# Side-chain swaps in a minibinder against a CBS domain protein

The target was a CBS domain protein from Conexivisphaera calida.

Target sequence: MRVVLYAKDIMEREILFVDSGTSCSDLAKLMVSNKHGFAVVRSSKGENVGIITEWDLVSRLLAKGLDPSSTKVEDIMTTGIISVDAREELSDVADMMAKKGIRRVLVTDKGNVVGVVTCRIVLANLKSYVDSVSRDLARYGLLPF

Starting binder: NDEEEEEIEERIRPLARILAELSIELDIFQERANQGDFDDDDEEDAEIIRAMLELRPRAFPTVIELEELLARL

Modelled complex:
């Protein structure tokens, strides 16, 4: 019987959320204290409205000479949320990430963000699967040269 | 039965070659990740991952098909 991996099976569950009006300096402190390199941005209405990363702080704030204490997360975030359902198959998630050129996708269950899948996570799980099948091939003497 | 087993093995061989090529690429990725050189936020690293997934559109299907064929042996 084939084992099907879903987004929920491999996702990173720990998500940092930040309000859109939060200063970039406060976001940086939150990222350090929570050991997270990205955050999901929520509006005052509680809607998920964007994503902001460490690289955004470097490239869109510091490199531009903007003041971290007076620049809001919403001013430099990537707007929009790209997500998949928790029961989406991993191979379909990987295909969508490749076709859309995105490095991470949020995972939702019943409309709530419950995790994230990154390219690193996808490839790590593919590597594990490849290793398992390679060992089976070796057992049957079917490895190629 | 020997005839069925031989047929399954002949289906496996081309997929095993694809798997071996994929395994080499994944070993390189894993070595970079272990050395701390890989970052999902790094545009170049993300593009390498995306290209590997895009250039190997049958990566997961290939592994899945191999697993199914091996289960029949």
């Amino acid at each position: 019987m084939r084992v099907v991996l879903y987004a929920k099976d491999i996702m990173e569950r720990e998500i940092l959320f930040v309000d859109s009006g939060t200063s970039c300096s406060d976001l940086a402190k939150l990222m350090v204290s929570n050991k997270h390199g990205f955050a999901v941005v929520r509006s005052s209405k509680g809607e998920n409205v964007g994503i902001i990363t460490e690289w955004d702080l470097v490239s869109r704030l510091l490199a531009k000479g903007l003041d971290p204490s007076s620049t809001k997360v919403e001013d430099i975030m990537t707007t929009g949320i790209i997500s998949v359902d928790a029961r989406e198959e991993l191979s379909d998630v990987a295909d969508m990430m490749a076709k859309k050129g995105i490095r991470r996708v949020l995972v939702t269950d019943k409309g709530n963000v419950v995790g994230v899948v990154t390219c690193r996570i996808v490839l790590a799980n593919l590597k594990s699967y490849v290793d398992s099948v390679s060992r089976d091939l070796a057992r049957y003497g079917l490895l190629p040269f | 039965n020997d005839e069925e087993e031989e047929e399954i093995e002949e289906r496996i061989r081309p997929l095993a070659r694809i798997l071996a090529e994929l395994s080499i690429e994944l070993d390189i990725f894993q070595e970079r990740a272990n050395q701390g050189d890989f970052d999902d936020d790094d545009e170049e690293d993300a593009e390498i991952i995306r290209a590997m997934l895009e250039l190997r559109p049958r990566a997961f299907p290939t592994v899945i098909e191999l697993e199914e064929l091996l289960a029949r042996l």

Every structure and binding outcome here came from computation rather than experiment.

## Variant 1

For S to K at position 23, L to E at position 26 and A to Q at position 33, the predicted binding outlook was negative. In binder helix 1, L26 had rested against target L126 and V130. Glutamate gave up V130 and hydrogen-bonded to the backbone of target K127. The new lysine paired with target D131 but sat near the like-charged K127, while the glutamine only grazed target R120. Glutamate may have fitted the largely nonpolar patch less well than leucine. The start remained the running best.

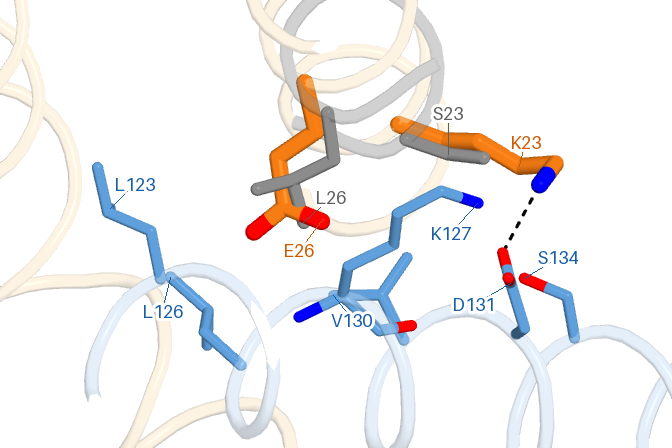
L to E at position 26 and S to K at position 23 (old side chains gray, new orange), with target L126, K127, V130 and D131 in blue. Only one of the repeated predictions is pictured each time, with dashes for its possible hydrogen bonds; the text goes by what most predictions agree on, which may be fewer bonds.

## Variant 2

The variant with A to E at position 46 and R to E at position 50 was predicted to engage the target about as strongly as the running best did. In helix 2, the alanine had only brushed target R103, and neither the arginine nor either glutamate held a steady contact, which probably explained the indifference. Neither swap was kept.

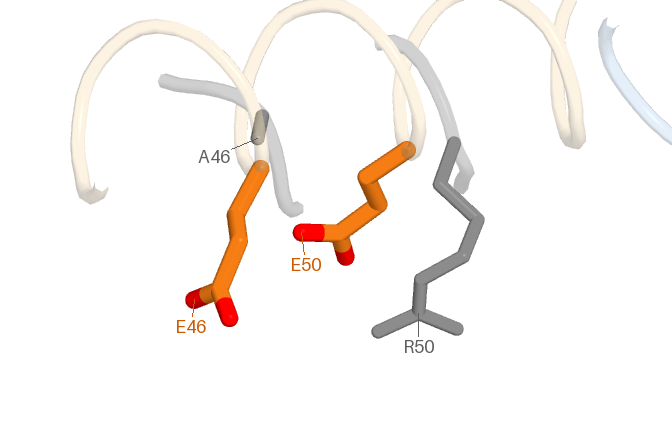
A to E at position 46 and R to E at position 50, old binder overlaid on the new pose, with no target residue near enough to draw.

## Variant 3

With I to V at position 49, E to M at position 54 and V to F at position 63 in place, the binder was predicted to underperform the running best. Along helix 2, V49 kept target C119 and added L123, while the methionine found no partner. Binder F63 kept target Y129 but traded V133 for L126 and V130, and binder A59 lost target L126. The ring may have crowded its neighbours, though its effect was not isolated. All three swaps were dropped.

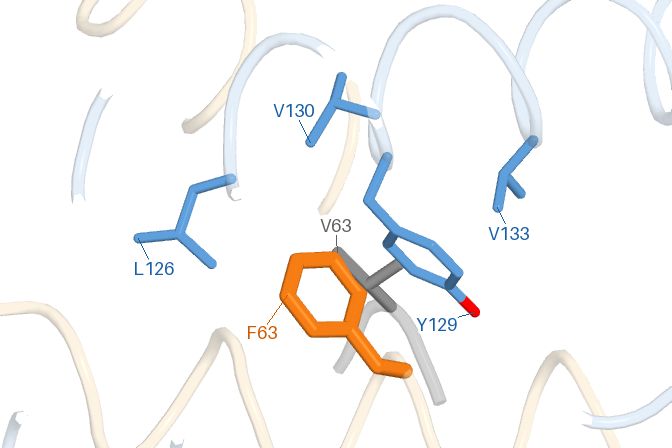
V to F at position 63, with target L126, Y129, V130 and V133.

## Variant 4

Applied to the running best, D to R at position 42 and R to L at position 56 favored predicted binding. In helix 2, R56 had lacked a steady partner, whereas leucine settled against target A94 and V122. Position 42 went from grazing target R103 to hydrogen-bonding with it through the binder backbone. Binder L53 also gained target M97 and C119. Covering more nonpolar surface plausibly helped, but neither swap could be credited alone. This became the running best.

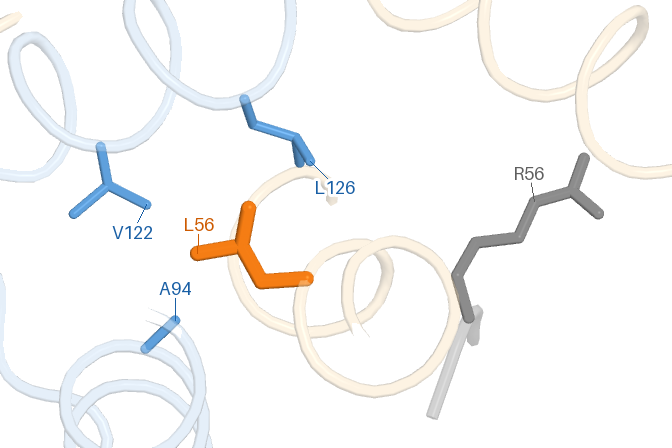
R to L at position 56, old binder overlaid on the new pose, with target A94, V122 and L126.

## Variant 5

Carrying L to R at position 26 and L to M at position 53, the binder was greatly impaired in predicted binding relative to the running best. Methionine kept the same target partners, M97, A98 and C119. Arginine hydrogen-bonded to the backbone of target L123 but lost V130, and the salt bridge from binder D27 to target K127 disappeared. Position 26 therefore seemed the likelier cause. Both swaps were discarded.

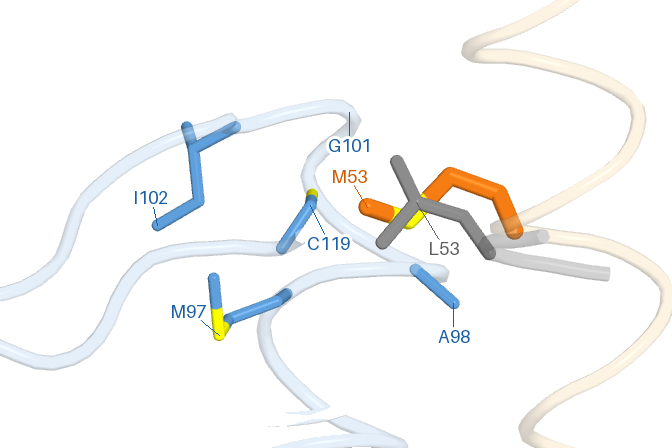
L to M at position 53, with target M97, A98 and C119.

## Variant 6

My read on E to W at position 9, L to M at position 19 and D to N at position 41 was a loss in predicted affinity. In helix 1, tryptophan added target Y140 and methionine added target S134. In the loop, asparagine removed a like-charge approach to target D56 and hydrogen-bonded to T53 and W55, but forfeited a salt bridge with target R104. Binder I12, A16 and L66 each lost a nonpolar contact, perhaps outweighing the additions. The running best stood.

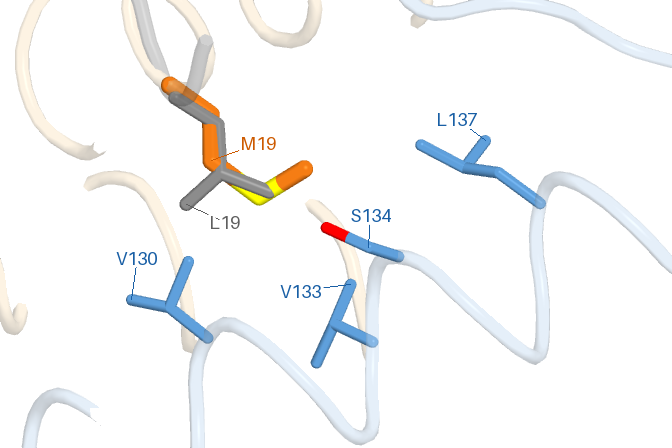
L to M at position 19, with target V130, V133, S134 and L137.

## Variant 7

For L to Y at position 26 and Q to N at position 30, the predicted binding outlook was strongly negative. Tyrosine reached target L123, hydrogen-bonding to its backbone, but left V130, and binder D27 again lost its salt bridge. Position 30 made only glancing contacts before and after. The large, polar-tipped ring probably fitted poorly in leucine's place. Neither swap was retained.

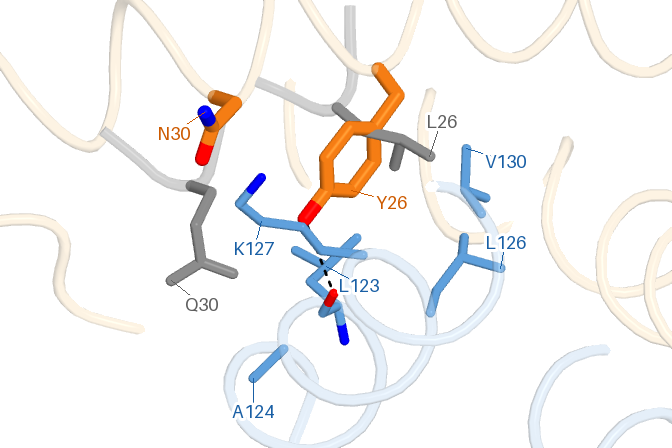
L to Y at position 26 and Q to N at position 30, with target L123, L126, K127 and V130.

## Variant 8

The variant with R to S at position 13 and L to F at position 26 was predicted to engage the target less strongly than the running best did. Serine lost only a faint touch on target L142. Phenylalanine held target L126 and V130 but exchanged K127 for L123. Since this ring was nonpolar too, the site appeared to care about shape as well as hydrophobicity. The variant was set aside.

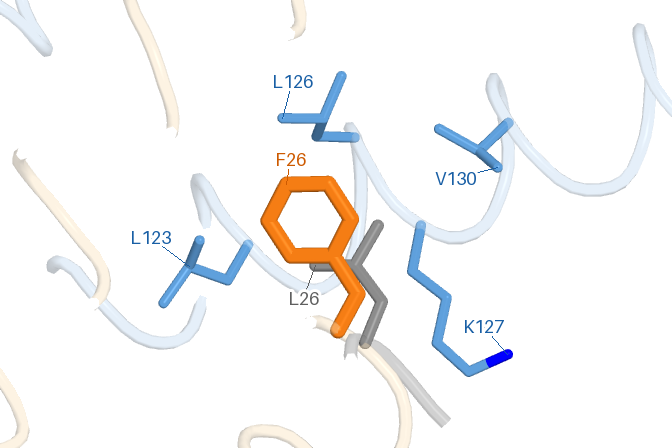
L to F at position 26, with target L123, L126, K127 and V130.

## Variant 9

With I to R at position 49 and L to E at position 70 in place, the binder was predicted to fall far short of the running best. Isoleucine had leaned on target R103, whereas arginine, sharing that residue's charge, made no steady contact. Late in helix 2, glutamate still met target L137 and Y140 but lay near the acidic D136. Repulsion and lost nonpolar character could both have contributed. The running best was unchanged.

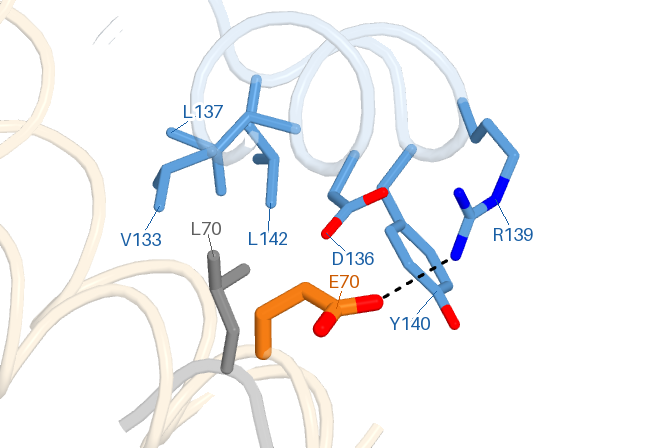
L to E at position 70, with target D136, L137 and Y140.

## Variant 10

Applied to the running best, R to V at position 17, A to I at position 33 and I to L at position 49 favored predicted binding. The pose shifted, and position 49 moved from target R103 to the nonpolar V93, A94 and V122. Binder I33 lay against target C119, R120 and L123, replacing alanine's backbone hydrogen bond to R120. The valine only skimmed target P144, where arginine had rested. Better matching of nonpolar surfaces was a plausible explanation, although no swap was tested alone. All three entered the running best.

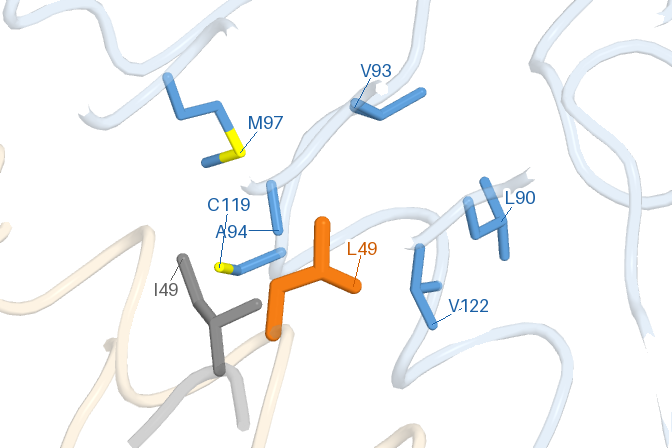
I to L at position 49, old binder overlaid on the new pose, with target V93, A94 and V122.

## Variant 11

Carrying D to P at position 40 and V to A at position 63, the binder was impaired in predicted binding relative to the running best. The loop proline reached target R120, where aspartate had had no steady partner, and alanine retained target Y129. However, the pose moved and binder L26 lost target L123 and K127. A stiffer loop or a smaller side chain at 63 may have unsettled the fit. Both swaps were dropped.

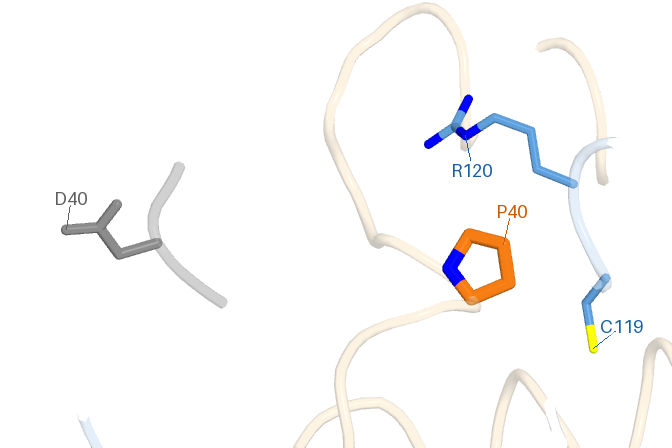
D to P at position 40, old binder overlaid on the new pose, with target C119 and R120.

## Variant 12

My read on E to P at position 43, A to T at position 59 and L to I at position 66 was a drop in computed affinity. Proline gained target W55, threonine gained target L126, and isoleucine kept target V133 and L137. Yet in the altered pose, binder L19 lost target V133 and S134. All three new residues generally favor helices less than those they replaced, so helix 2 may have suffered. None was kept.

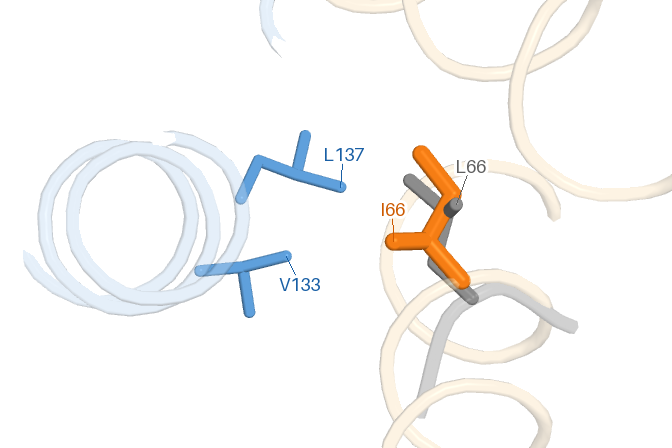
L to I at position 66, old binder overlaid on the new pose, with target V133 and L137.

## Variant 13

For D to P at position 40, D to P at position 45 and V to A at position 63, the predicted binding outlook was negative. Binder D45 had formed a salt bridge with target R103 and touched M97 and C119. Proline lost all of this as the pose shifted. Binder P40 met target C119 and R120, and the alanine kept target Y129. Those two swaps had already fared worse in variant 11, so the lost bridge could not take sole blame. The running best stood.

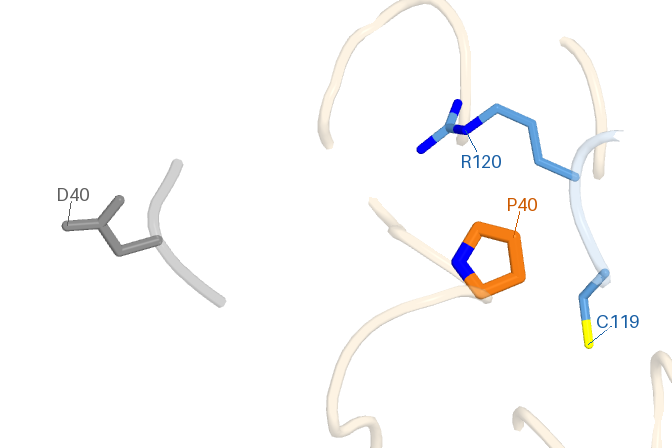
D to P at position 40 beside target C119 and R120, old binder overlaid on the new pose.

## Variant 14

The variant with L to Y at position 26, N to H at position 34 and M to R at position 52 was predicted to engage the target far less strongly than the running best did. It could not be placed reliably, so its contacts were unknown. Previously, binder L26 and M52 had shared target L123 and L126, and binder N34 had hydrogen-bonded to target R120. Adding bulk and charge to that nonpolar patch was a plausible cause. The variant was discarded.

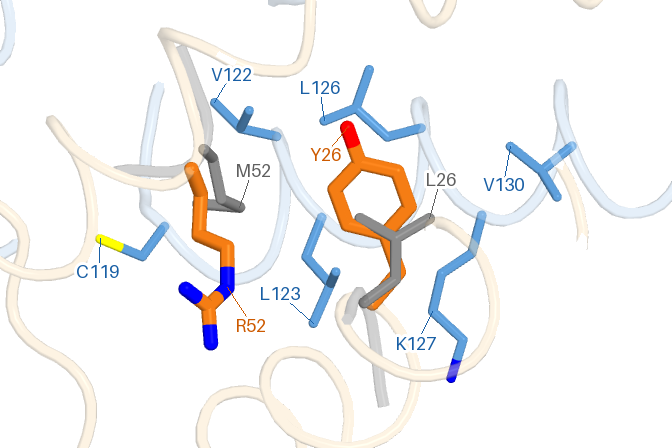
L to Y at position 26 and M to R at position 52, variant overlaid on the earlier pose, with target C119, V122, L123 and L126.

## Variant 15

With L to V at position 26, Q to E at position 30 and A to L at position 46 in place, the binder was predicted to underperform the running best by a wide margin. In a shifted pose, valine lost target L123 and V130, and glutamate exchanged target L123 for a salt bridge with K127. Binder A46 had nestled against target M97 and A98, but leucine merely brushed R103. The new bridge apparently could not repay the lost nonpolar packing. Nothing was carried forward.

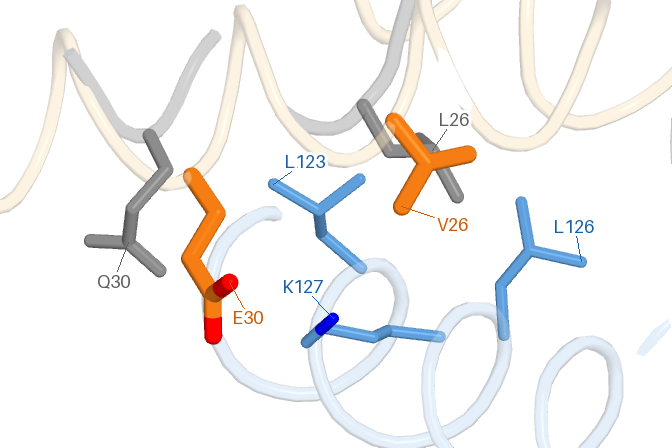
L to V at position 26 and Q to E at position 30, old binder overlaid on the new pose, with target L123, L126 and K127.

## Variant 16

Applied to the running best, I to V at position 64 and L to I at position 70 strongly disfavored predicted binding. Position 64 went from glancing contacts to resting on target R2, while position 70 kept target L137 and Y140 and added D136. The pose shifted, and the distant binder residues I33 and N34 lost target C119 and R120, respectively. The local contacts did not explain so large a decline. Neither swap was kept.

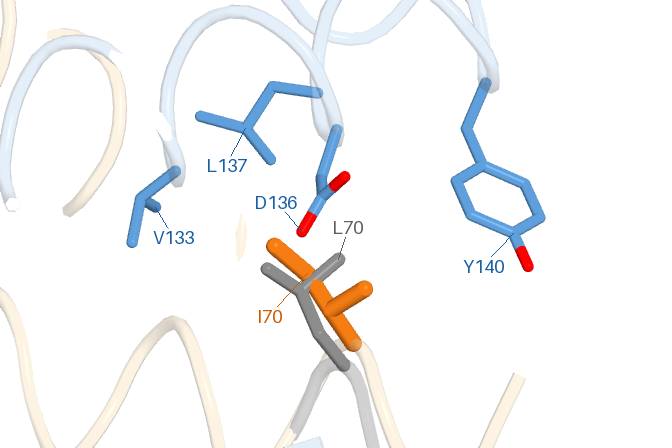
L to I at position 70, old binder overlaid on the new pose, with target D136, L137 and Y140.

## The overall best and what the target wants

Variant 10 was the overall best, with a confidently modelled interface and far better predicted binding than the start. It carried V17, I33, R42, L49 and L56.

Final binder: NDEEEEEIEERIRPLAVILAELSIELDIFQERINQGDFDDDREEDAEILRAMLELLPRAFPTVIELEELLARL

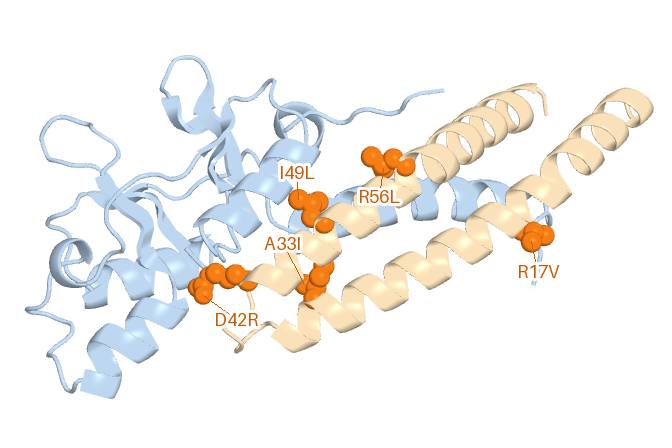
The final complex, target pale blue and binder pale orange, with side chains that differ from the start as orange spheres.

The predictions favored a nonpolar face spanning both binder helices. In helix 1, L19, L26 and I33 followed the target helix from C119 to S134. In helix 2, the small A46 met target M97 and A98, while the larger L49, M52 and L56 together covered target V93, A94, V122 and L126. Farther along, binder V63, L66 and L70 covered target Y129, V133, L137 and Y140. Complementary charges accompanied this face: binder D27, D37 and D45 paired with target K127, R120 and R103, and binder R50 with target D95. Binder R42 hydrogen-bonded to the backbone of target G101.

The predictions argued most consistently for keeping leucine at position 26, since every variant with a charged, aromatic or smaller replacement fared worse. They also disfavored variants with charge at 49, 52 or 70, isoleucine at 70, a larger or smaller residue at 63, or proline in the loop and early helix 2. Because swaps always came in groups, each single-position preference remained an inference.